The target was an ASCH domain-containing protein from Candidatus Magasanikbacteria bacterium CG_4_9_14_3_um_filter_32_9.

Target sequence: MTKSFNVREPYLSYIKKGIKTIEGRLNKGKFADIKKDDIVLINDDFKVKIIGLNTYTTFKEMIMNEGIEKVIPNATSLDEAVNAYYKFYTKEQENEYGVIAIKMQLI

Starting minibinder: MSLTPEELEAEFRAMLREMRRRGLIDEEEAEEYLAIFRRNVEEVVEAGSAYSVKSLIYLIAGDSGSEASAKERRRLARELAERVRRRQ

Predicted structure:
């Protein structure tokens, strides 16, 4: 019954250190079903509590509103941060589903 | 001794073929997973970490598809990640 996410390095380590607090995904599938106060298992390793959710039209909008530091702490520019998402998602998918920002609290 | 991006892709493709054979993913899903892998594999190989490879494979195979087959897809992803670890 526990919900789970998989996060790649280096972002996984940033979550563990409490630096990255926002997980951004397409607003589809299991990510569209996330609720505030959910407990989520990350990489079969550790748990976070979901403490906030925001939706956006684009990853760029999400990153601008949430902050590069909280979303992709190693990015040196907005363009770099946005391009990291487009390695996983297409603009067509972004347009179709929109984006969800999932705020996490280590527990 | 690290696998090259090309060697790792060959292993990833084999995993996708097995997922297709078991009916866990369809052709469109397999093409999507491969495209994502190709866009990211060089960065992961350069990082040189078995965990970086594992986390990429898990992200693609575990989170991108149907929840109904997610457990079995993750099992196959774990098998691939273990083979890669042994060659690191």
């Amino acid at each position: 019954m526990t919900k789970s996410f998989n996060v790649r390095e280096p972002y996984l380590s940033y979550i563990k250190k409490g630096i990255k607090t926002i997980e951004g995904r397409l607003n589809k599938g299991k990510f569209a079903d996330i609720k505030k106060d959910d407990i989520v298992l990350i990489n079969d390793d550790f748990k976070v509590k979901i403490i906030g959710l925001n939706t956006y039209t684009t990853f760029k909008e999400m990153i601008m509103n949430e902050g590069i530091e909280k979303v992709i702490p190693n990015a040196t520019s907005l363009d770099e941060a946005v391009n990291a998402y487009y390695k996983f998602y297409t603009k067509e998918q972004e347009n179709e589903y929109g984006v969800i920002a999932i705020k996490m609290q280590l527990i | 001794m690290s696998l090259t991006p090309e060697e790792l892709e060959a292993e990833f493709r084999a995993m996708l073929r097995e997922m297709r054979r078991r009916g866990l993913i369809d052709e469109e899903e397999a093409e999507e997973y491969l495209a994502i892998f190709r866009r990211n594999v060089e960065e992961v190989v350069e990082a040189g970490s078995a965990y970086s490879v594992k986390s990429l494979i898990y992200l693609i195979a575990g989170d991108s598809g149907s929840e109904a087959s997610a457990k079995e897809r993750r099992r196959l992803a774990r098998e691939l990640a273990e083979r890669v670890r042994r060659r690191q």

All structures and binding outcomes here were computational predictions, and none was measured.

The first mutant carried R74Q in helix 4 of the binder, where the arginine had formed a salt bridge with target D44. It was a better predicted binder and became the incumbent. Glutamine hydrogen-bonded to both N6 and D44 of the target. Elsewhere, binder Y58 gained a backbone hydrogen bond with target N6, while binder R39 stopped packing against target K87. A shorter polar side chain that engaged N6 as well as D44 was apparently worth more than the charge pair alone.

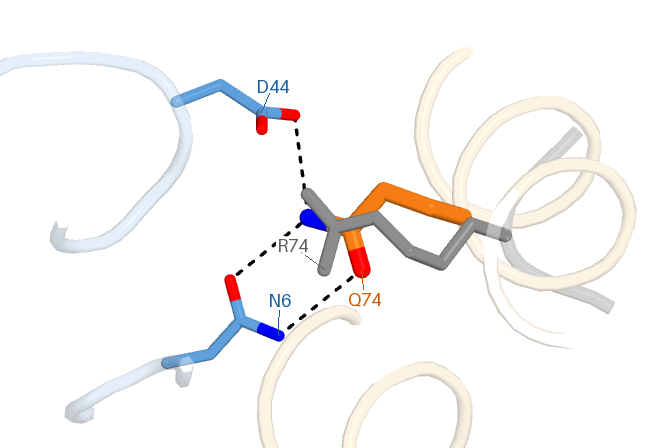
R74Q beside target N6 and D44, with the old side chain in gray, the new one in orange and target residues in blue. The close-ups each come from a single predicted structure, whose polar contacts are dashed; the text goes by what most predictions agree on, which may be fewer bonds.

D63E lengthened an aspartate in helix 3. That residue had nestled among target F5, N6, K30 and F31, hydrogen-bonded to the backbone and side chain of N6, and formed salt bridges with R25 and K30. The swap was a large predicted loss. No reliable binding pose emerged, so there were no new contacts to read. Since the charge was unchanged, the extra methylene probably carried the carboxylate out of register with its partners.

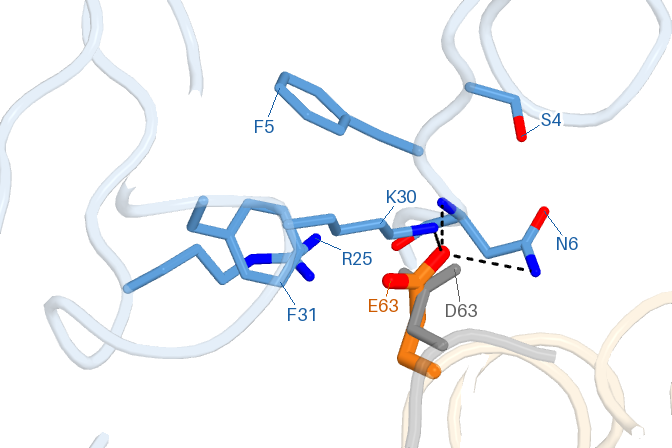
D63E with target S4, F5, N6, R25, K30 and F31.

In helix 4, E67Y replaced a glutamate that had lain against target K30 and paired with its charge. This mutant ranked lower than the incumbent. Tyrosine still touched K30 and also reached target M1 and K3, but the salt bridge was gone. The wider contact did not help, perhaps because a bulky aromatic ring was a poor match for this charged patch.

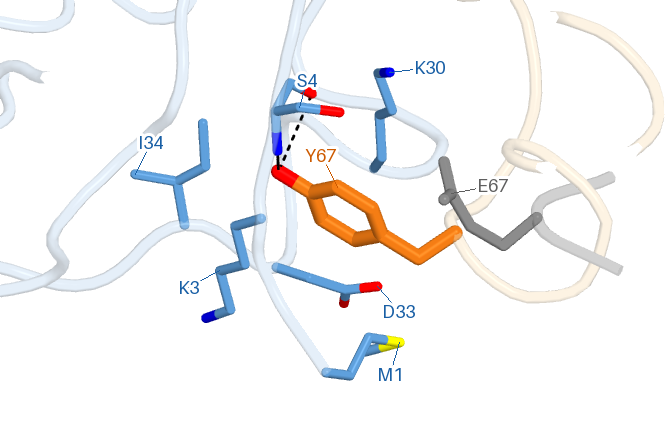
E67Y with target M1, K3, S4, K30, D33 and I34.

E67Q exchanged the same glutamate, the salt-bridge partner of target K30, for its neutral amide. The swap was predicted to be tolerated, with no real change, and the incumbent stayed. Glutamine kept the packing against K30 without the charge pair. This suggested that the salt bridge contributed little, and that tyrosine had suffered more from its size or shape than from being neutral.

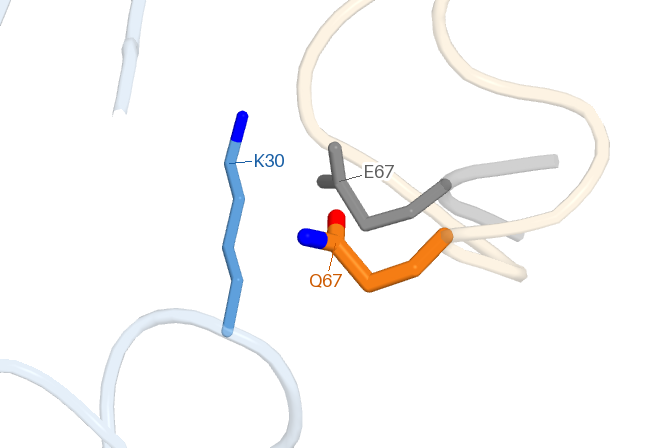
E67Q next to target K30.

The next mutant combined I36S with E67Y. The helix 2 isoleucine had rested on target F88, and the glutamate had paired with target K30. Together the swaps made a far poorer predicted binder, which could not be placed on the target with confidence. E67Y alone had cost less, so putting a small polar serine in place of a hydrophobic partner for F88 likely added to the damage, although I36S was not tested by itself.

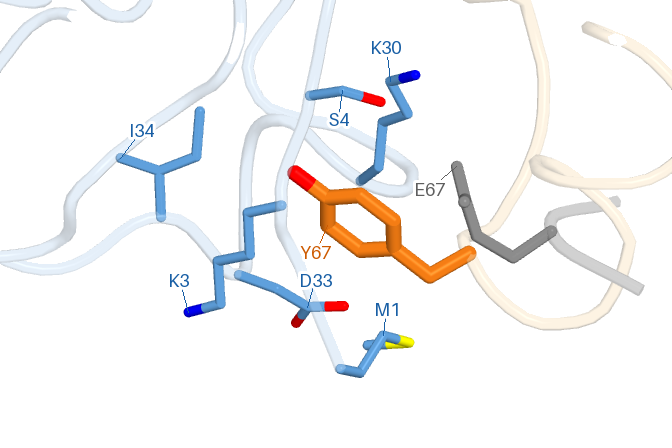
The E67Y swap of this pair, with target M1, K3, S4, K30, D33 and I34.

D63V put a branched hydrocarbon where the binder's aspartate had hydrogen-bonded to target N6 and paired with target R25 and K30. It ranked far lower. The modelling settled on no dependable arrangement of the complex. A valine side chain can supply neither hydrogen bonds nor charge, so it presumably left those polar target groups without a partner.

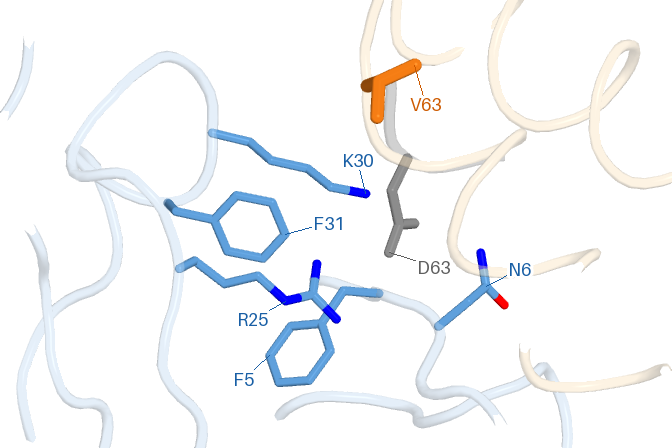
D63V overlaid on the earlier design's pose, with target F5, N6, R25, K30 and F31.

I36V trimmed a single carbon from the helix 2 residue that leaned on target F88. The result was a predicted loss. Valine still reached F88, but over in helix 4, binder Q74 lost its hydrogen bond to target D44. The smaller side chain may have fitted the ring less snugly and let the binder sit a little differently.

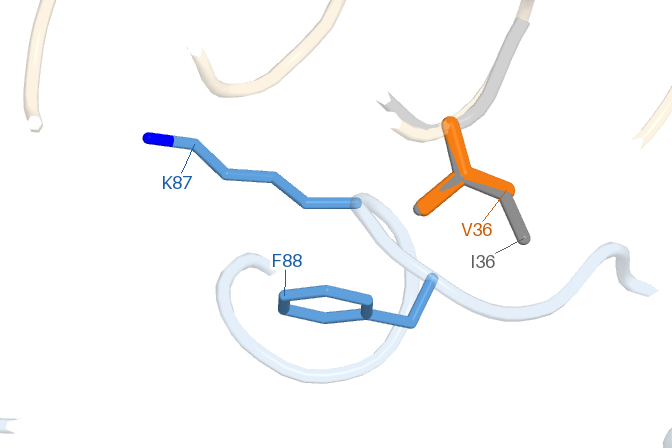
I36V beside target K87 and F88.

A14R and Q74K came together. The alanine in helix 1 had made no consistent contact with the target, while the glutamine had hydrogen-bonded to target N6 and D44. This mutant ranked higher, and both swaps passed into the new incumbent. Lysine kept a hydrogen bond to N6, packed against it and restored a salt bridge with D44, although binder Y58 lost its backbone hydrogen bond with N6. Binder R14 found no lasting partner on the target. Lysine was the likelier contributor, since it combined what arginine and glutamine had each offered at 74, but the two swaps were never separated.

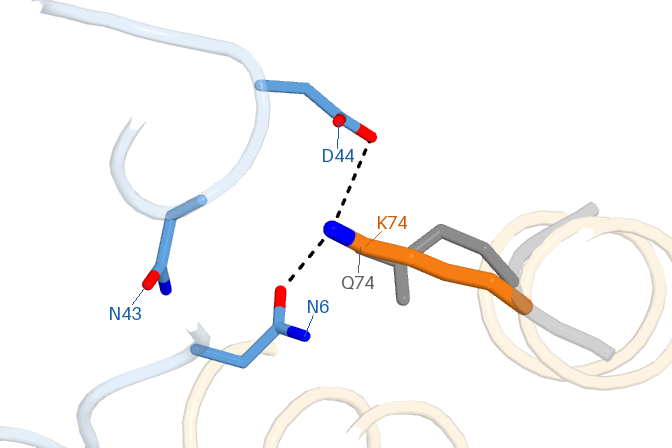
Q74K with target N6, N43 and D44.

Another double mutant, L56E with D63P, altered helix 3. The leucine had contacted target F88, and the aspartate had held the polar network with target N6, R25 and K30. The pair was predicted to be severely damaging, and no trustworthy pose was found. Either swap could have been responsible: glutamate brought charge to a hydrophobic contact, while proline removed the carboxylate and may have distorted the helix.

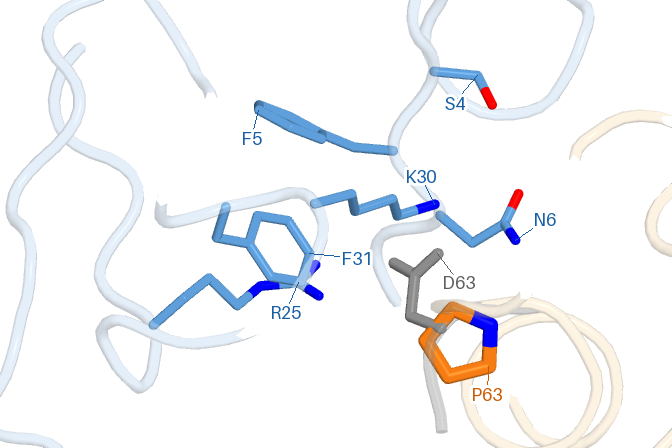
D63P with target S4, F5, N6, R25, K30 and F31.

R22E was paired with K74I. The helix 1 arginine had no regular target partner, whereas the lysine had bonded to target N6 and D44. The mutant was a poorer predicted binder. Binder E22 likewise made no steady contact, and I74 only grazed the lysine's former partners. Loss of the polar interactions at 74 was the simplest explanation, though an effect of the charge reversal at 22 could not be excluded.

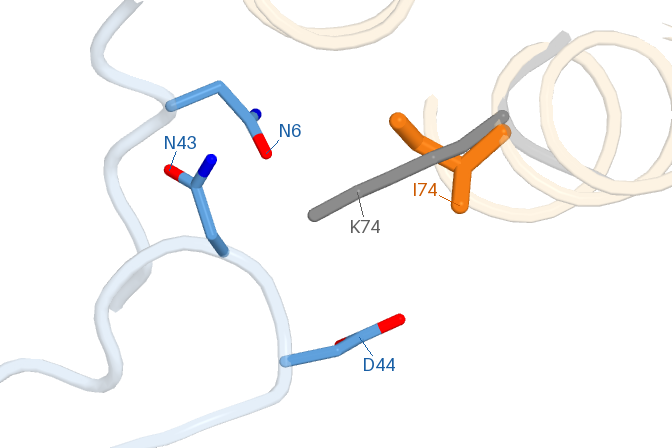
K74I with target N6, N43 and D44.

L56R placed a long, positively charged side chain where the helix 3 leucine had met target F88. A large predicted loss followed, and the binder's position on the target became uncertain. Arginine was probably too bulky or too polar for this spot, and nearby target R8 may have repelled it. Both mutants with a charge at 56 had now fared badly, consistent with a need for a hydrophobic residue.

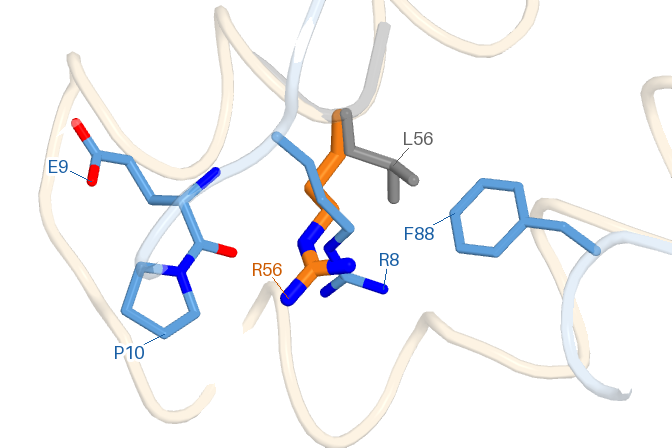
L56R overlaid on the earlier design's pose, with target R8, E9, P10 and F88.

I57L changed the neighboring helix 3 residue, which had no persistent contact with the target. The swap was predicted to be advantageous and joined the incumbent. Leucine did not engage the target either, and the only contact change was the loss of a salt bridge between binder R78 and target D44. The contacts did not explain the gain. Leucine favors helices more than isoleucine does, so an effect on the binder's own fold was one possibility.

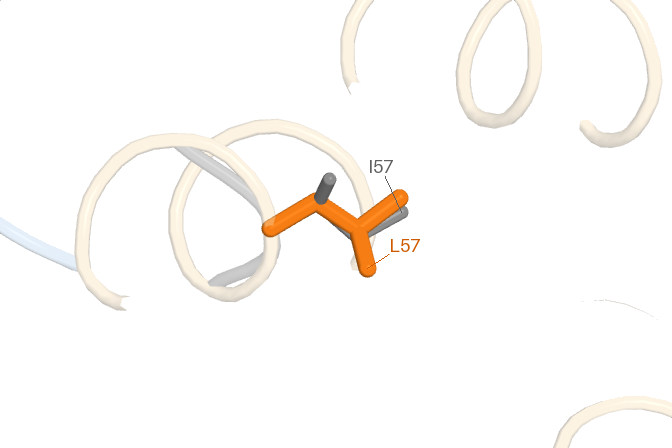
I57L in the binder, with no target residue near enough to be drawn.

E67K reversed the charge of the helix 4 glutamate that paired with target K30. It ranked lower. The new lysine still lay against K30 and formed a salt bridge with target D33 instead. Since neutral glutamine had been tolerated here, the likely cost was a positive charge next to K30, which the pairing with D33 did not offset.

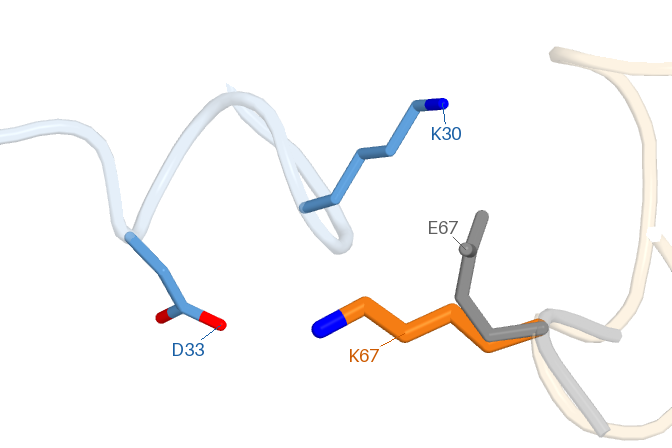
E67K beside target K30 and D33.

Y58V removed the aromatic ring from a helix 3 position that had touched target N6 and N43. The mutant ranked about level with the incumbent and was not kept. Valine retained the N6 contact but no longer reached N43, and binder R78 regained its salt bridge with target D44. Either the ring mattered little or the recovered salt bridge made up for it.

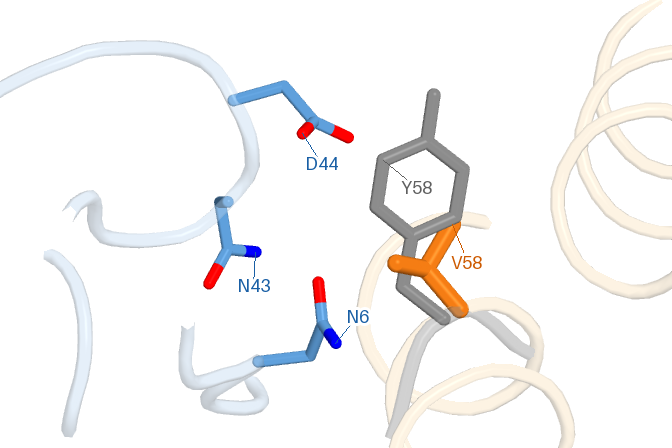
Y58V with target N6, N43 and D44.

D63N and K74R changed two binder residues that both hydrogen-bonded to target N6. The aspartate had also paired with target R25 and K30, and the lysine with target D44. This was a much poorer predicted binder, with no convincing docked pose. Arginine at 74 had been compatible with a defined interface in the starting design, so suspicion fell mainly on asparagine, which has aspartate's size without its charge. Without D63N alone, that remained an inference.

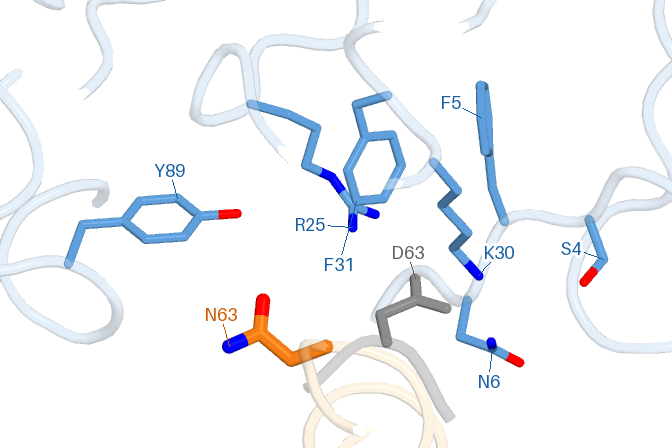
D63N with target S4, F5, N6, R25, K30, F31 and Y89.

A61V enlarged a helix 3 alanine that had made no sustained contact with the target. It gave a predicted gain, and the mutant took over as the incumbent. Valine made no such contact either, and the other contacts were unchanged, so they offered no explanation. The added bulk might have improved packing within the binder near its D63.

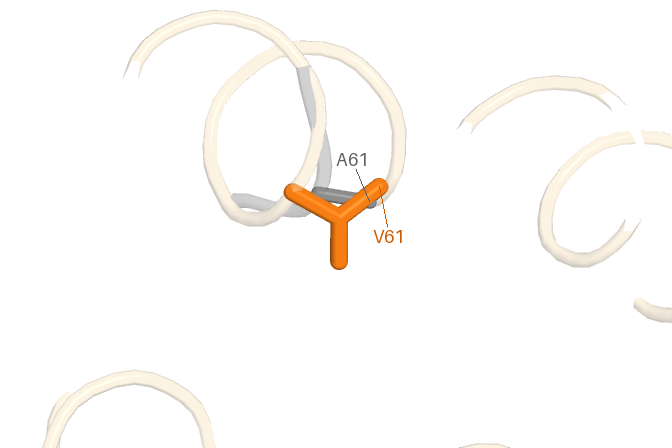
A61V in the binder, with no target residue close enough to show.

Y58F took only the hydroxyl off the binder tyrosine that sat against target N6 and N43. The ranking hardly moved, and the incumbent kept its tyrosine. Phenylalanine preserved both contacts, binder R78 again paired with target D44, and binder R39 lost its packing on target K87. Taken with the valine result, this suggested that position 58 did not depend on the hydroxyl.

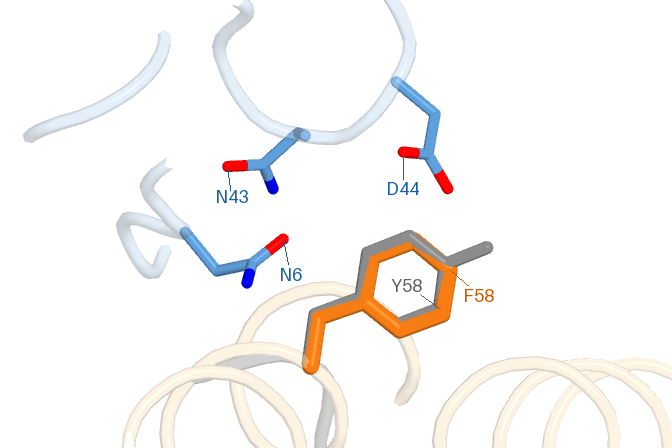
Y58F with target N6, N43 and D44.

In helix 2, E32L replaced a glutamate that had hydrogen-bonded to target Q93. It was neither a clear predicted gain nor a loss, so it was not carried forward. Leucine made no stable contact with the target. The bond to Q93 was probably worth little, as is common for polar contacts that water can readily replace.

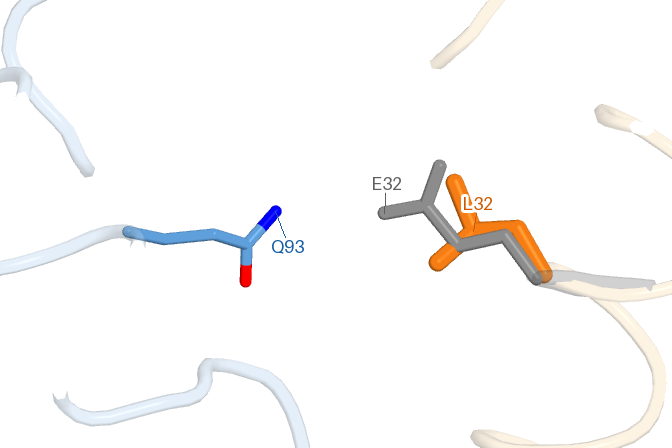
E32L near target Q93.

N40L, also in helix 2, replaced an asparagine that had hydrogen-bonded to target R8 and the backbone of target K87 while touching K87 and F88. The swap was predicted to be tolerated, ranking about the same, and the incumbent stood. Leucine kept the packing without the hydrogen bonds. Binder E32 also lost its bond to target Q93, and binder L56 lost contact with target R8 and F88. Hydrophobic contact from the new leucine may have compensated, but the contacts did not clearly explain why so much could be given up.

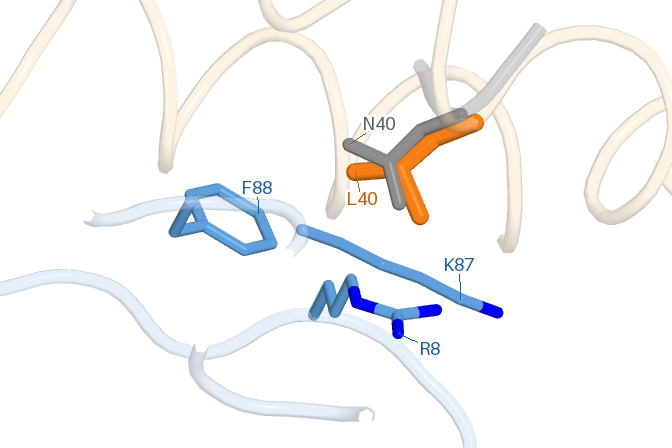
N40L with target R8, K87 and F88.

The best design overall was the incumbent established by A61V. It differed from the start by A14R, I57L, A61V and R74K, the last reached by way of glutamine. It was a far better predicted binder than the starting design, and its interface was modelled with confidence.

Final sequence: MSLTPEELEAEFRRMLREMRRRGLIDEEEAEEYLAIFRRNVEEVVEAGSAYSVKSLLYLIVGDSGSEASAKERKRLARELAERVRRRQ

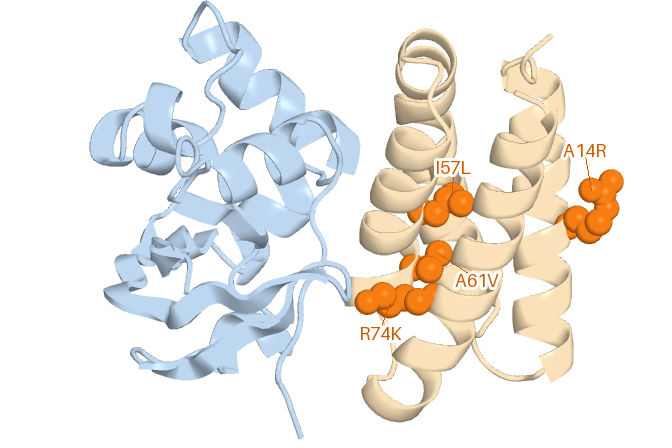
The whole final complex, with the target in pale blue, the binder in pale orange and the side chains that differ from the start as orange spheres.

Above all, the predictions favored aspartate at binder position 63, where a short, negatively charged side chain could hydrogen-bond to target N6 and pair with target R25 and K30. Every mutant that replaced it ranked far lower, even the one with glutamate. They also favored hydrophobic side chains against target F88, namely isoleucine at binder 36 and leucine at 56, and disfavored shrinking the former or charging the latter. At binder 74, the preferred designs had a polar side chain reaching both target N6 and D44, with lysine in the best of them.

Binder 67 was best kept as glutamate or glutamine beside target K30, avoiding tyrosine and lysine. Binder positions 32, 40 and 58 accepted the nonpolar swaps tried without predicted benefit. Binder R39, E43, Y51, S55 and L59 covered target R8, E9, L12, K87 and F88 but were never varied, so their requirements remained unknown. Finally, the predictions favored leucine at binder 57 and valine at 61, modest hydrophobic swaps that supplied no steady target contact themselves but lay in the helix carrying binder L56 and D63.